# Mutating a nanobody against a Chloroflexota protein tyrosine phosphatase

The target was a protein tyrosine phosphatase from Chloroflexota, possibly one domain of a larger protein. Enzymes of this class remove phosphate from phosphotyrosine.

Target sequence: MIRVLFVCLGNICRSPMAEAVFQHLVNEAGLSDQIVVDSAGTGGWHIGERAHSGTLRELAKHNIPYDGRARQLARADFENFDYILTMDYDNLETVQSRQPKDTQPVIKPFLEYANGVVDKEVPDPYYTGGFDYVYKLIENASHGLLKAIREEHGL

The binder was a 121-residue nanobody (VHH).

Starting sequence: EVQLVESGGGTVQPGGSLRLSCEVSGTFFRILFGGWDRQAPGKQRELVATISDDGSTKYADSVKGRFAISRDKDKNTVYLEMNNLKPEDTAVYYCDVAHLSPSGLDLKGSWGQGTQVTVSS

The predicted pose of the binder on its target:
């Protein structure tokens, strides 16, 4: 079982979208019994909230459901997940600062799995919008991530 | 650069009260969210309370009715009033905020160094 965690600041915009999109690709590949997908935020301000309406509307355009609730990154996540993938470099720095010394998940920016994209970070749409652009980046990186996981783990 | 300074910790007897303060300084446009986490020795860090830009609040079940989070927007300060303290409340308390960068376009998170609260019989 391969466990993938997407992390952003609040767990209502970017990481829920990444969770939903990647879960959709995993399902389409017939790998839902072998890959577990989740998301969390570095901050706890939105714990218990649904994903942002902009995220839900964008996912709906692509017929992708999402009913998750925001949660905060926990110490146990470093033991339970094989991949912890961050939306921006601030997320990455925070995740690394909280990593227990005896854990070894793959921790890296999500967009390292993207192809043909100059962006290094997924922009935060919370204040300025642009959920459609965020979706395009996430979809691109999700395809690359799935390919990388399949190659690394013989799937 | 944003800096958070927690204060107001200390040692109290069970049933006592403390008021924690978190003063936010540095270069930012506005604080949107504030919060407090805590970590007891040997335990995982846990959420205590949050306050959003519109003033709505959330609390961990273990502190509801005893703790109150508030903020002073003019002073860029987040407070945690802790009443009827119990030995189980002994922990390091950490402040956190989500704030907008000076451009008003980027949302950033910042975390404090922590202040000790000890409840001893």
């Amino acid at each position: 079982m391969i466990r993938v965690l997407f992390v952003c600041l609040g767990n209502i915009c970017r990481s829920p979208m990444a969770e939903a999109v990647f879960q959709h690709l995993v399902n389409e590949a017939g790998l839902s019994d072998q890959i577990v997908v989740d998301s969390a935020g570095t901050g706890g301000w939105h714990i218990g909230e649904r994903a942002h309406s902009g995220t839900l509307r964008e996912l709906a355009k692509h017929n992708i459901p999402y009913d998750g609730r925001a949660r905060q990154l926990a110490r146990a996540d470093f033991e339970n997940f094989d991949y912890i993938l961050t939306m921006d470099y601030d997320n990455l720095e925070t995740v690394q600062s909280r990593q227990p010394k005896d854990t070894q998940p793959v921790i890296k920016p999500f967009l390292e799995y993207a192809n043909g994209v100059v962006d290094k970070e997924v922009p935060d749409p919370y204040y300025t919008g642009g959920f459609d652009y965020v979706y395009k980046l996430i979809e691109n990186a999700s395809h690359g991530l799935l390919k990388a996981i399949r190659e690394e783990h013989g799937l | 650069e944003v800096q958070l300074v927690e204060s107001g910790g200390g040692t109290v007897q069970p049933g006592g009260s403390l008021r924690l303060s978190c003063e936010v300084s540095g270069t930012f446009f506005r604080i949107l969210f504030g919060g407090w986490d805590r970590q007891a020795p040997g335990k995982q860090r846990e959420l205590v309370a949050t306050i959003s830009d519109d003033g709505s609040t959330k609390y961990a079940d273990s502190v509801k009715g005893r703790f109150a989070i508030s903020r002073d927007k003019d002073k860029n300060t987040v407070y945690l009033e802790m009443n009827n303290l119990k030995p189980e409340d002994t922990a390091v308390y950490y402040c956190d905020v989500a704030h907008l960068s000076p451009s008003g376009l980027d949302l950033k998170g910042s975390w404090g160094q922590g202040t000790q609260v000890t409840v001893s019989s």

The site consisted mostly of target loops, one carrying W45, H46, I47 and E49 and another carrying D124, Y126, Y127 and T128, with helical residues such as D90 and R98 alongside. Numbering runs sequentially along each chain and follows no antibody scheme.

All structures and outcomes here were computed, and none was measured in the lab. Each mutant was made from the best design so far, called the parent, and every mutation was in the nanobody.

## V97A

V97, at the base of CDR3, only grazed target W45. The V97A mutant was built from the starting design and was predicted to be by far the weaker binder. It could not be placed reliably on the target. So slight a contact hardly explains that, and valine may instead have supported the loop.

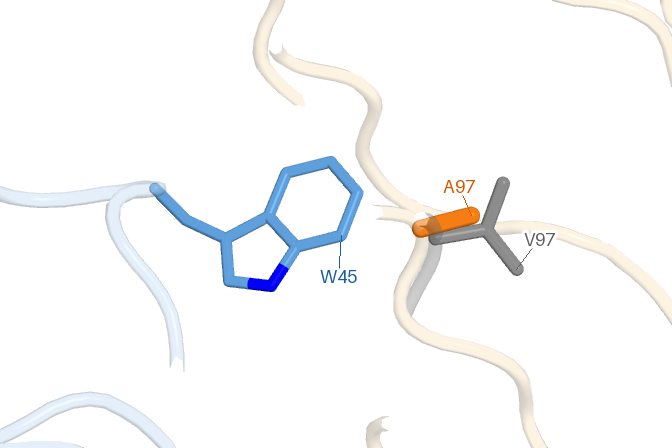
V97A beside target W45, with the old side chain in gray, the new one in orange and the target in blue. In every panel, a dashed line is a polar contact in that particular model; a bond that most other predictions lack is treated as absent in the text.

## V97L

This mutation enlarged the same valine at the edge of target W45. Next to the parent, V97L was predicted to bind much worse. Again, no dependable binding mode emerged. Since both a smaller and a larger side chain fared badly, valine's size and β-branched shape probably mattered to the nanobody's own structure.

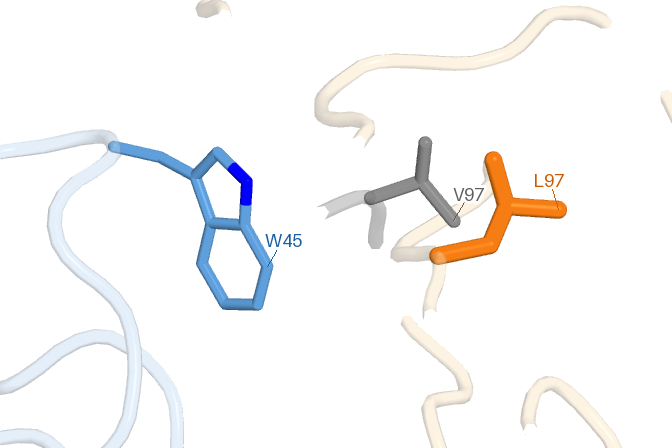
V97L near target W45.

## S101P+L105R

In CDR3, S101 had no lasting target contact, while L105 lay against target T128. Grafting S101P+L105R onto the parent improved its predicted grip, and this mutant became the new parent.

P101 stayed clear of the target, and R105 only brushed target Y127 and T128. The gains came next door, where nanobody D106 hydrogen-bonded to the backbone of target D124 and the backbone of nanobody L107 bonded to that same residue. Meanwhile, L107 left target L9, and nanobody W111 left target R98. Proline may have stiffened the loop, or arginine may have suited a nearby acidic patch, but neither was tested alone.

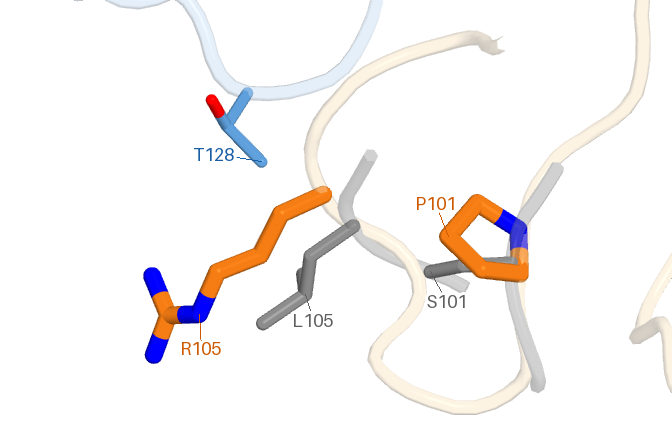
S101P+L105R, shown with target T128.

## F33V+A98I

F33 in CDR1 nestled against target W45, H46 and Y126, and A98 in CDR3 also touched W45. F33V+A98I gave a far worse predicted binder, whose position on the target was uncertain. Valine probably could not fill the space among those rings, and isoleucine may have crowded W45. Either could have been enough.

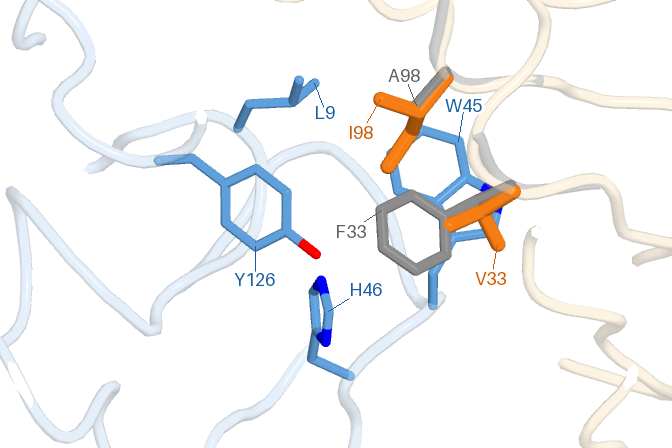
F33V+A98I overlaid on the parent's pose, with target L9, W45, H46 and Y126.

## L107F

L107 in CDR3 rested on target Y126 and hydrogen-bonded through its backbone to target D124. The L107F mutant came out as much the weaker binder in the prediction.

F107 reached target L9, Y126 and Y127, but the bond to D124 disappeared, as did the contact between nanobody L32 and target Y126. The bulkier ring likely pushed the loop out of register, so touching more residues did not mean a better fit.

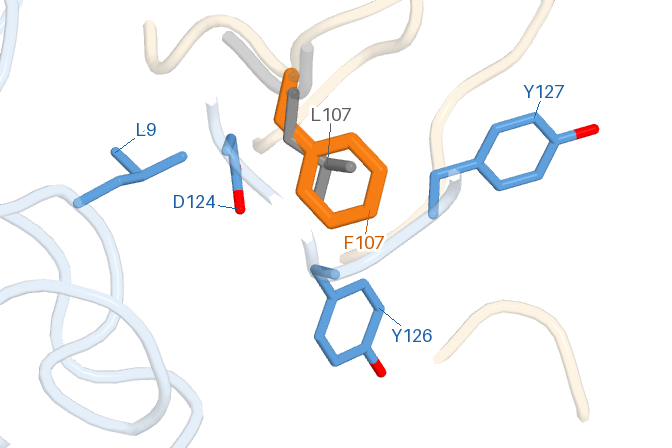
L107F among target L9, D124, Y126 and Y127.

## G34K+K108G

G34 in CDR1 skimmed target W45, and K108 in CDR3 formed a salt bridge with target D90. Compared with the parent, G34K+K108G was expected to bind far worse, and the model gave no trustworthy complex. Lysine may have been too long for the space beside W45, while glycine removed a favorable charge pair and could have made CDR3 floppier. The two effects could not be separated.

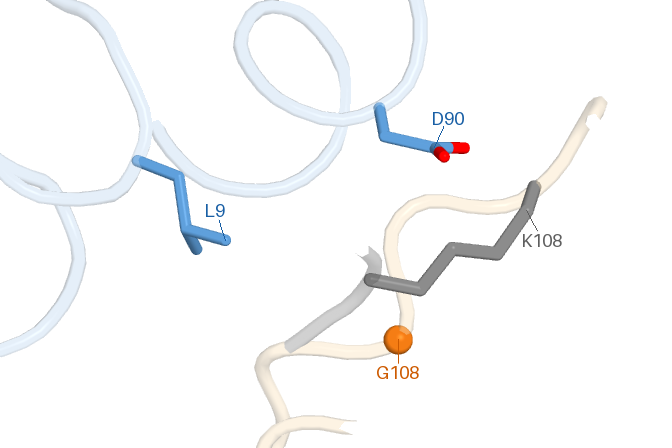
K108G from the double mutant, overlaid on the parent's pose, with target L9 and D90.

## L32A+H99Y

L32 in CDR1 leaned on target Y126, whereas H99 in CDR3 made no consistent target contact. Adding L32A+H99Y tightened the predicted grip, and both mutations were carried into the next parent.

A32 now touched target Y127, while Y99 still did not engage the target. Nanobody L107 also gained Y127, K108 settled against target D90, and the backbone of nanobody G109 hydrogen-bonded to D90. A smaller residue at 32 may have let the loops seat more closely, though Y99 could equally have helped by shaping CDR3.

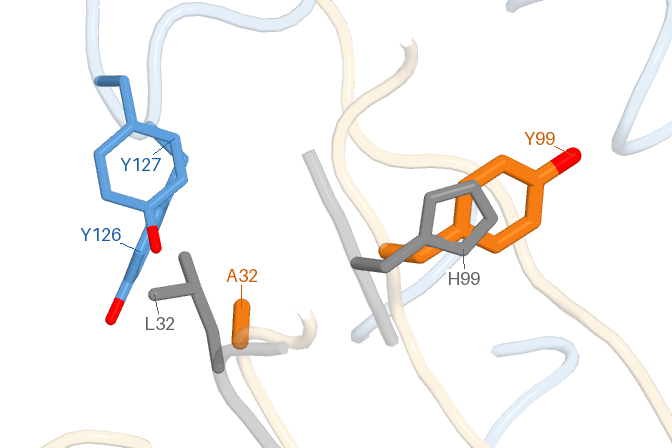
L32A+H99Y with target Y126 and Y127.

## D106N+G109R

D106 lay along target P123 and D124 and bonded to the D124 backbone, but it also sat near the like charge of target D88. G109 bonded through its backbone to target D90. The prediction for D106N+G109R was a worse binder, so the parent stayed.

N106 added hydrogen bonds to target D88 and the backbone of target V122. R109 kept the D90 bond and touched target L9 and W45, but brought its positive charge close to target R98. Among other shifts, nanobody W111 lost target L9, R105 lost target T128, and D96 lost its hydrogen bond to target W45. Repulsion and crowding from the arginine plausibly outweighed the new bonds.

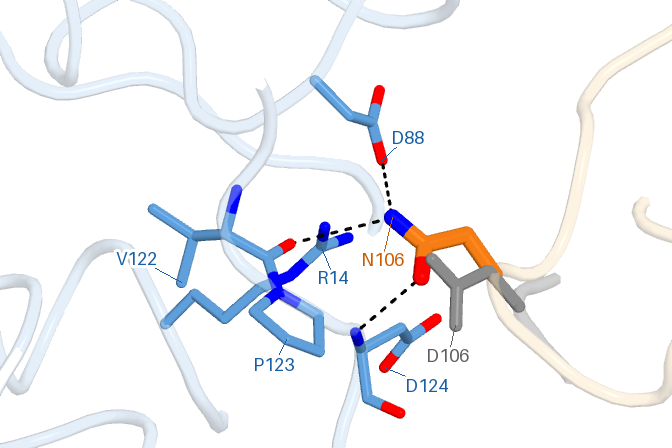
D106N from the double mutant, with target R14, D88, V122, P123 and D124.

## D106N

Here only D106, the aspartate facing target D88, was changed. Built from the same parent, D106N was the stronger predicted binder and took over as parent.

N106 kept the contacts with target P123 and D124 and again bonded to D88 and the V122 backbone. Nanobody D96 also switched to bonding target W45 through its own backbone. Asparagine has nearly the shape of aspartate, but it is neutral and donates hydrogen bonds, so it likely turned a repulsion into an attraction. This result also pointed to G109R as the liability in the previous mutant.

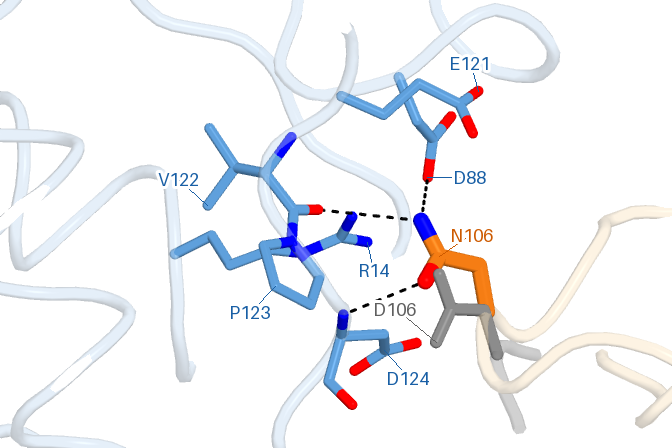
D106N with target R14, D88 and the stretch from E121 to D124.

## G34S

G34 had only a glancing contact with target W45. Next to the parent, G34S was predicted to bind about equally well and was not kept. Serine's contact was just as marginal, suggesting there was room for a small side chain but little for it to gain.

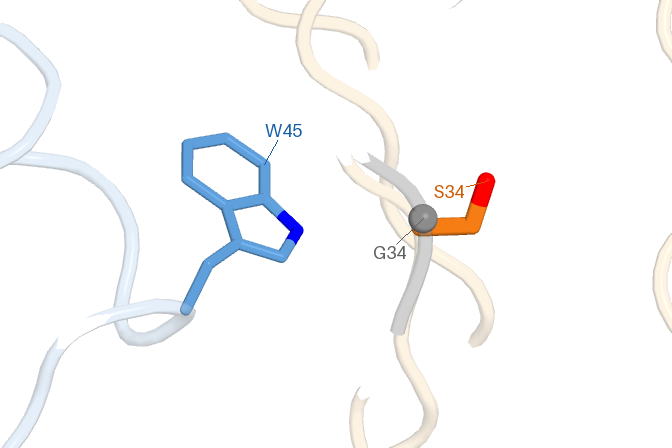
G34S next to target W45.

## A32F+N106T

A32 touched target Y127, and N106 bonded to target D88 and the backbones of target V122 and D124. Putting A32F+N106T into the parent greatly loosened its predicted grip. With no reliable complex to inspect, the reasons were guesses. Phenylalanine may have been too bulky beside the target's tyrosines, and threonine lacked the amide that had made those bonds.

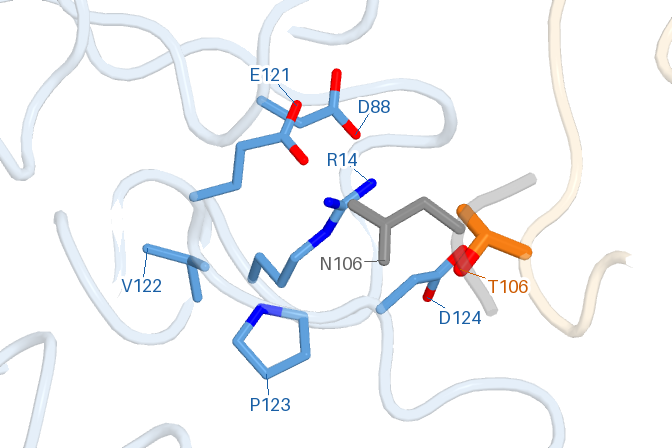
N106T from the A32F+N106T mutant, with target R14, D88 and E121 to D124.

## K58N+N106T

K58 in CDR2 formed a salt bridge with target E49 and bonded to the backbones of target W45 and I47, while N106 held the D88 region of the target. K58N+N106T made for a much worse binder in the model.

N58 merely grazed I47, and T106 retained only a contact with target D124. Nanobody A32 and D53 both lost target Y127, and D96 lost its backbone bond to W45. The shorter side chains probably could not reach their partners, releasing two separate anchors at once.

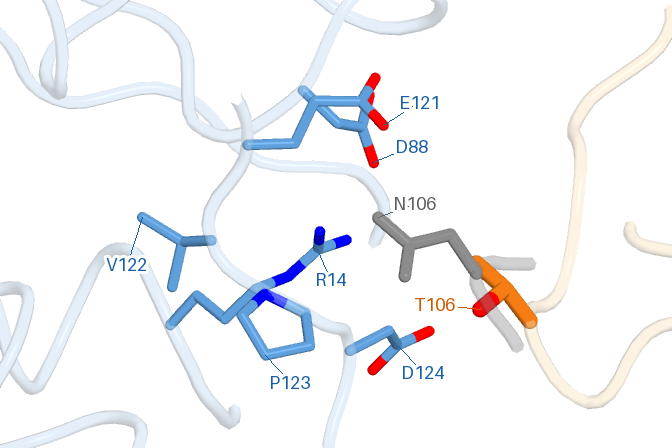
N106T from the K58N+N106T mutant, with target R14, D88 and E121 to D124.

## T50N

T50 in CDR2 sat against target W45. The T50N mutant was predicted to be neither clearly stronger nor weaker, and the parent was retained.

N50 kept that contact and added a hydrogen bond to the W45 backbone. However, nanobody L47 lost target I47, and the bond from D96 to W45 no longer used the D96 backbone. The gain and loss seemed to cancel.

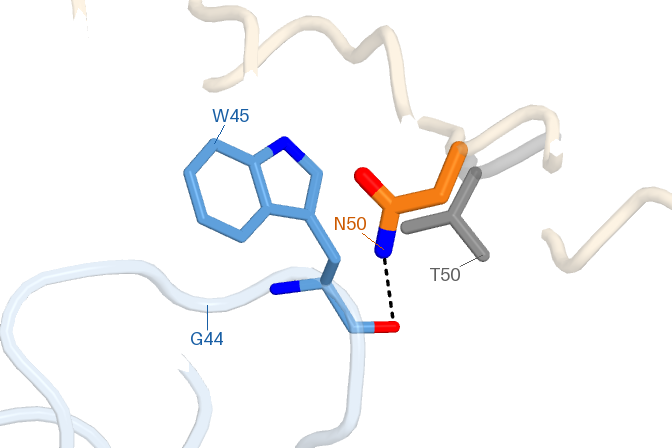
T50N with target G44 and W45.

## A98S

A98 was another small residue lying against target W45. Relative to the parent, A98S was expected to bind about as well, so it was not adopted. S98 still touched W45, although nanobody L100 lost target Y127. The hydroxyl apparently fitted without finding a partner on the target.

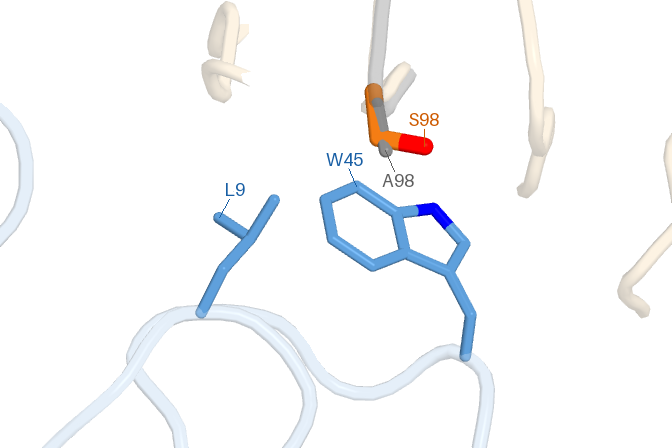
A98S with target L9 and W45.

## N106S+K108F

N106 supplied the hydrogen bonds around target D88, and K108 lay against target D90. Grafting N106S+K108F onto the parent weakened its predicted grip.

S106 touched only target D124 and made none of asparagine's bonds. F108 still contacted D90, but without a complementary charge, and nanobody W111 lost target L9. Both mutations plausibly matched this acidic surface less well, though their shares were unknown.

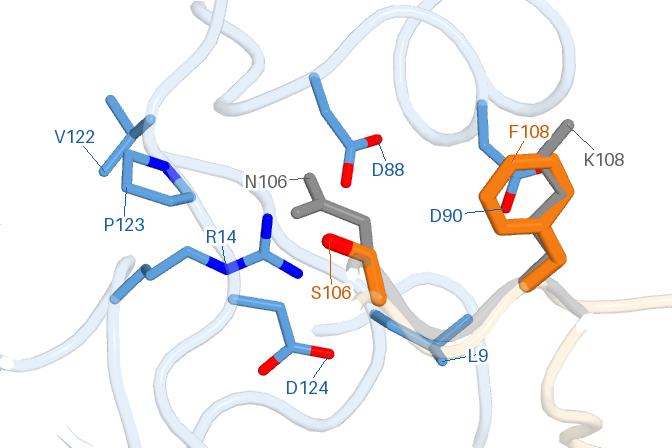
N106S+K108F with target L9, R14, D88, D90 and V122 to D124.

## D53A+N106L

D53 in CDR2 hydrogen-bonded to target Y127, and N106 bonded to target D88, V122 and D124. D53A+N106L yielded a far worse predicted binder, with no convincing placement on the target. Neither new side chain can hydrogen-bond, and leucine would have put a greasy group among polar partners, so both may have contributed.

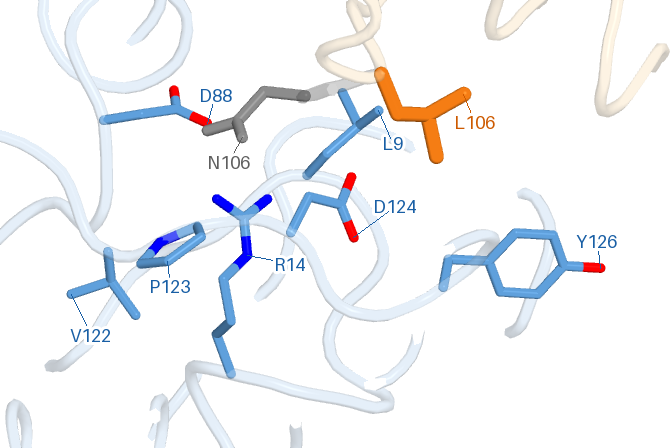
N106L from the double mutant, overlaid on the parent's pose, with target residues including D88, V122, P123 and D124.

## The best design

The best design was the parent carrying L32A+H99Y+S101P+L105R+D106N. It was predicted to bind far better than the start, and its interface was modelled with confidence. In that complex, nanobody R105 was more engaged than when first introduced, touching target P123 and hydrogen-bonding to target T128 and the backbones of target D124 and G129.

Final sequence: EVQLVESGGGTVQPGGSLRLSCEVSGTFFRIAFGGWDRQAPGKQRELVATISDDGSTKYADSVKGRFAISRDKDKNTVYLEMNNLKPEDTAVYYCDVAYLPPSGRNLKGSWGQGTQVTVSS

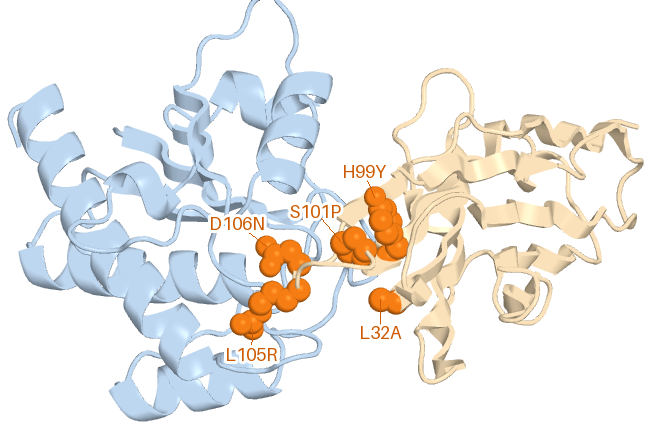
The whole final complex, with the target in pale blue, the nanobody in pale orange and the changed side chains as orange spheres.

## What this target wanted from a binder

The predictions favored a close fit around the target's aromatic residues. Target W45 was surrounded by nanobody F33, T50, D96, A98 and W111, while target Y126 and Y127 were met by F33, L100, L107 and a small residue at 32. Valine at 97 and leucine at 107 beat every replacement tried. Small polar side chains were tolerated at 34, 50 and 98 but brought no clear gain.

On the polar side, the best-supported preference was for a neutral amide at nanobody 106, bonding to target D88 and the nearby backbone. The favored design also placed K58 by target E49, D53 by target Y127, R105 along the target's D124 loop, and K108 and G109 by target D90. The evidence for these five, and for F33, A32, Y99 and P101, came from paired mutations and modelled contacts, so their individual value was less certain.

The predictions argued against an acid facing target D88, an arginine at 109 near target R98, extra bulk at 107, and probably large side chains at 32, 34 and 98. Added contacts were not enough when they came at the cost of CDR3's hydrogen bonds or introduced a like charge.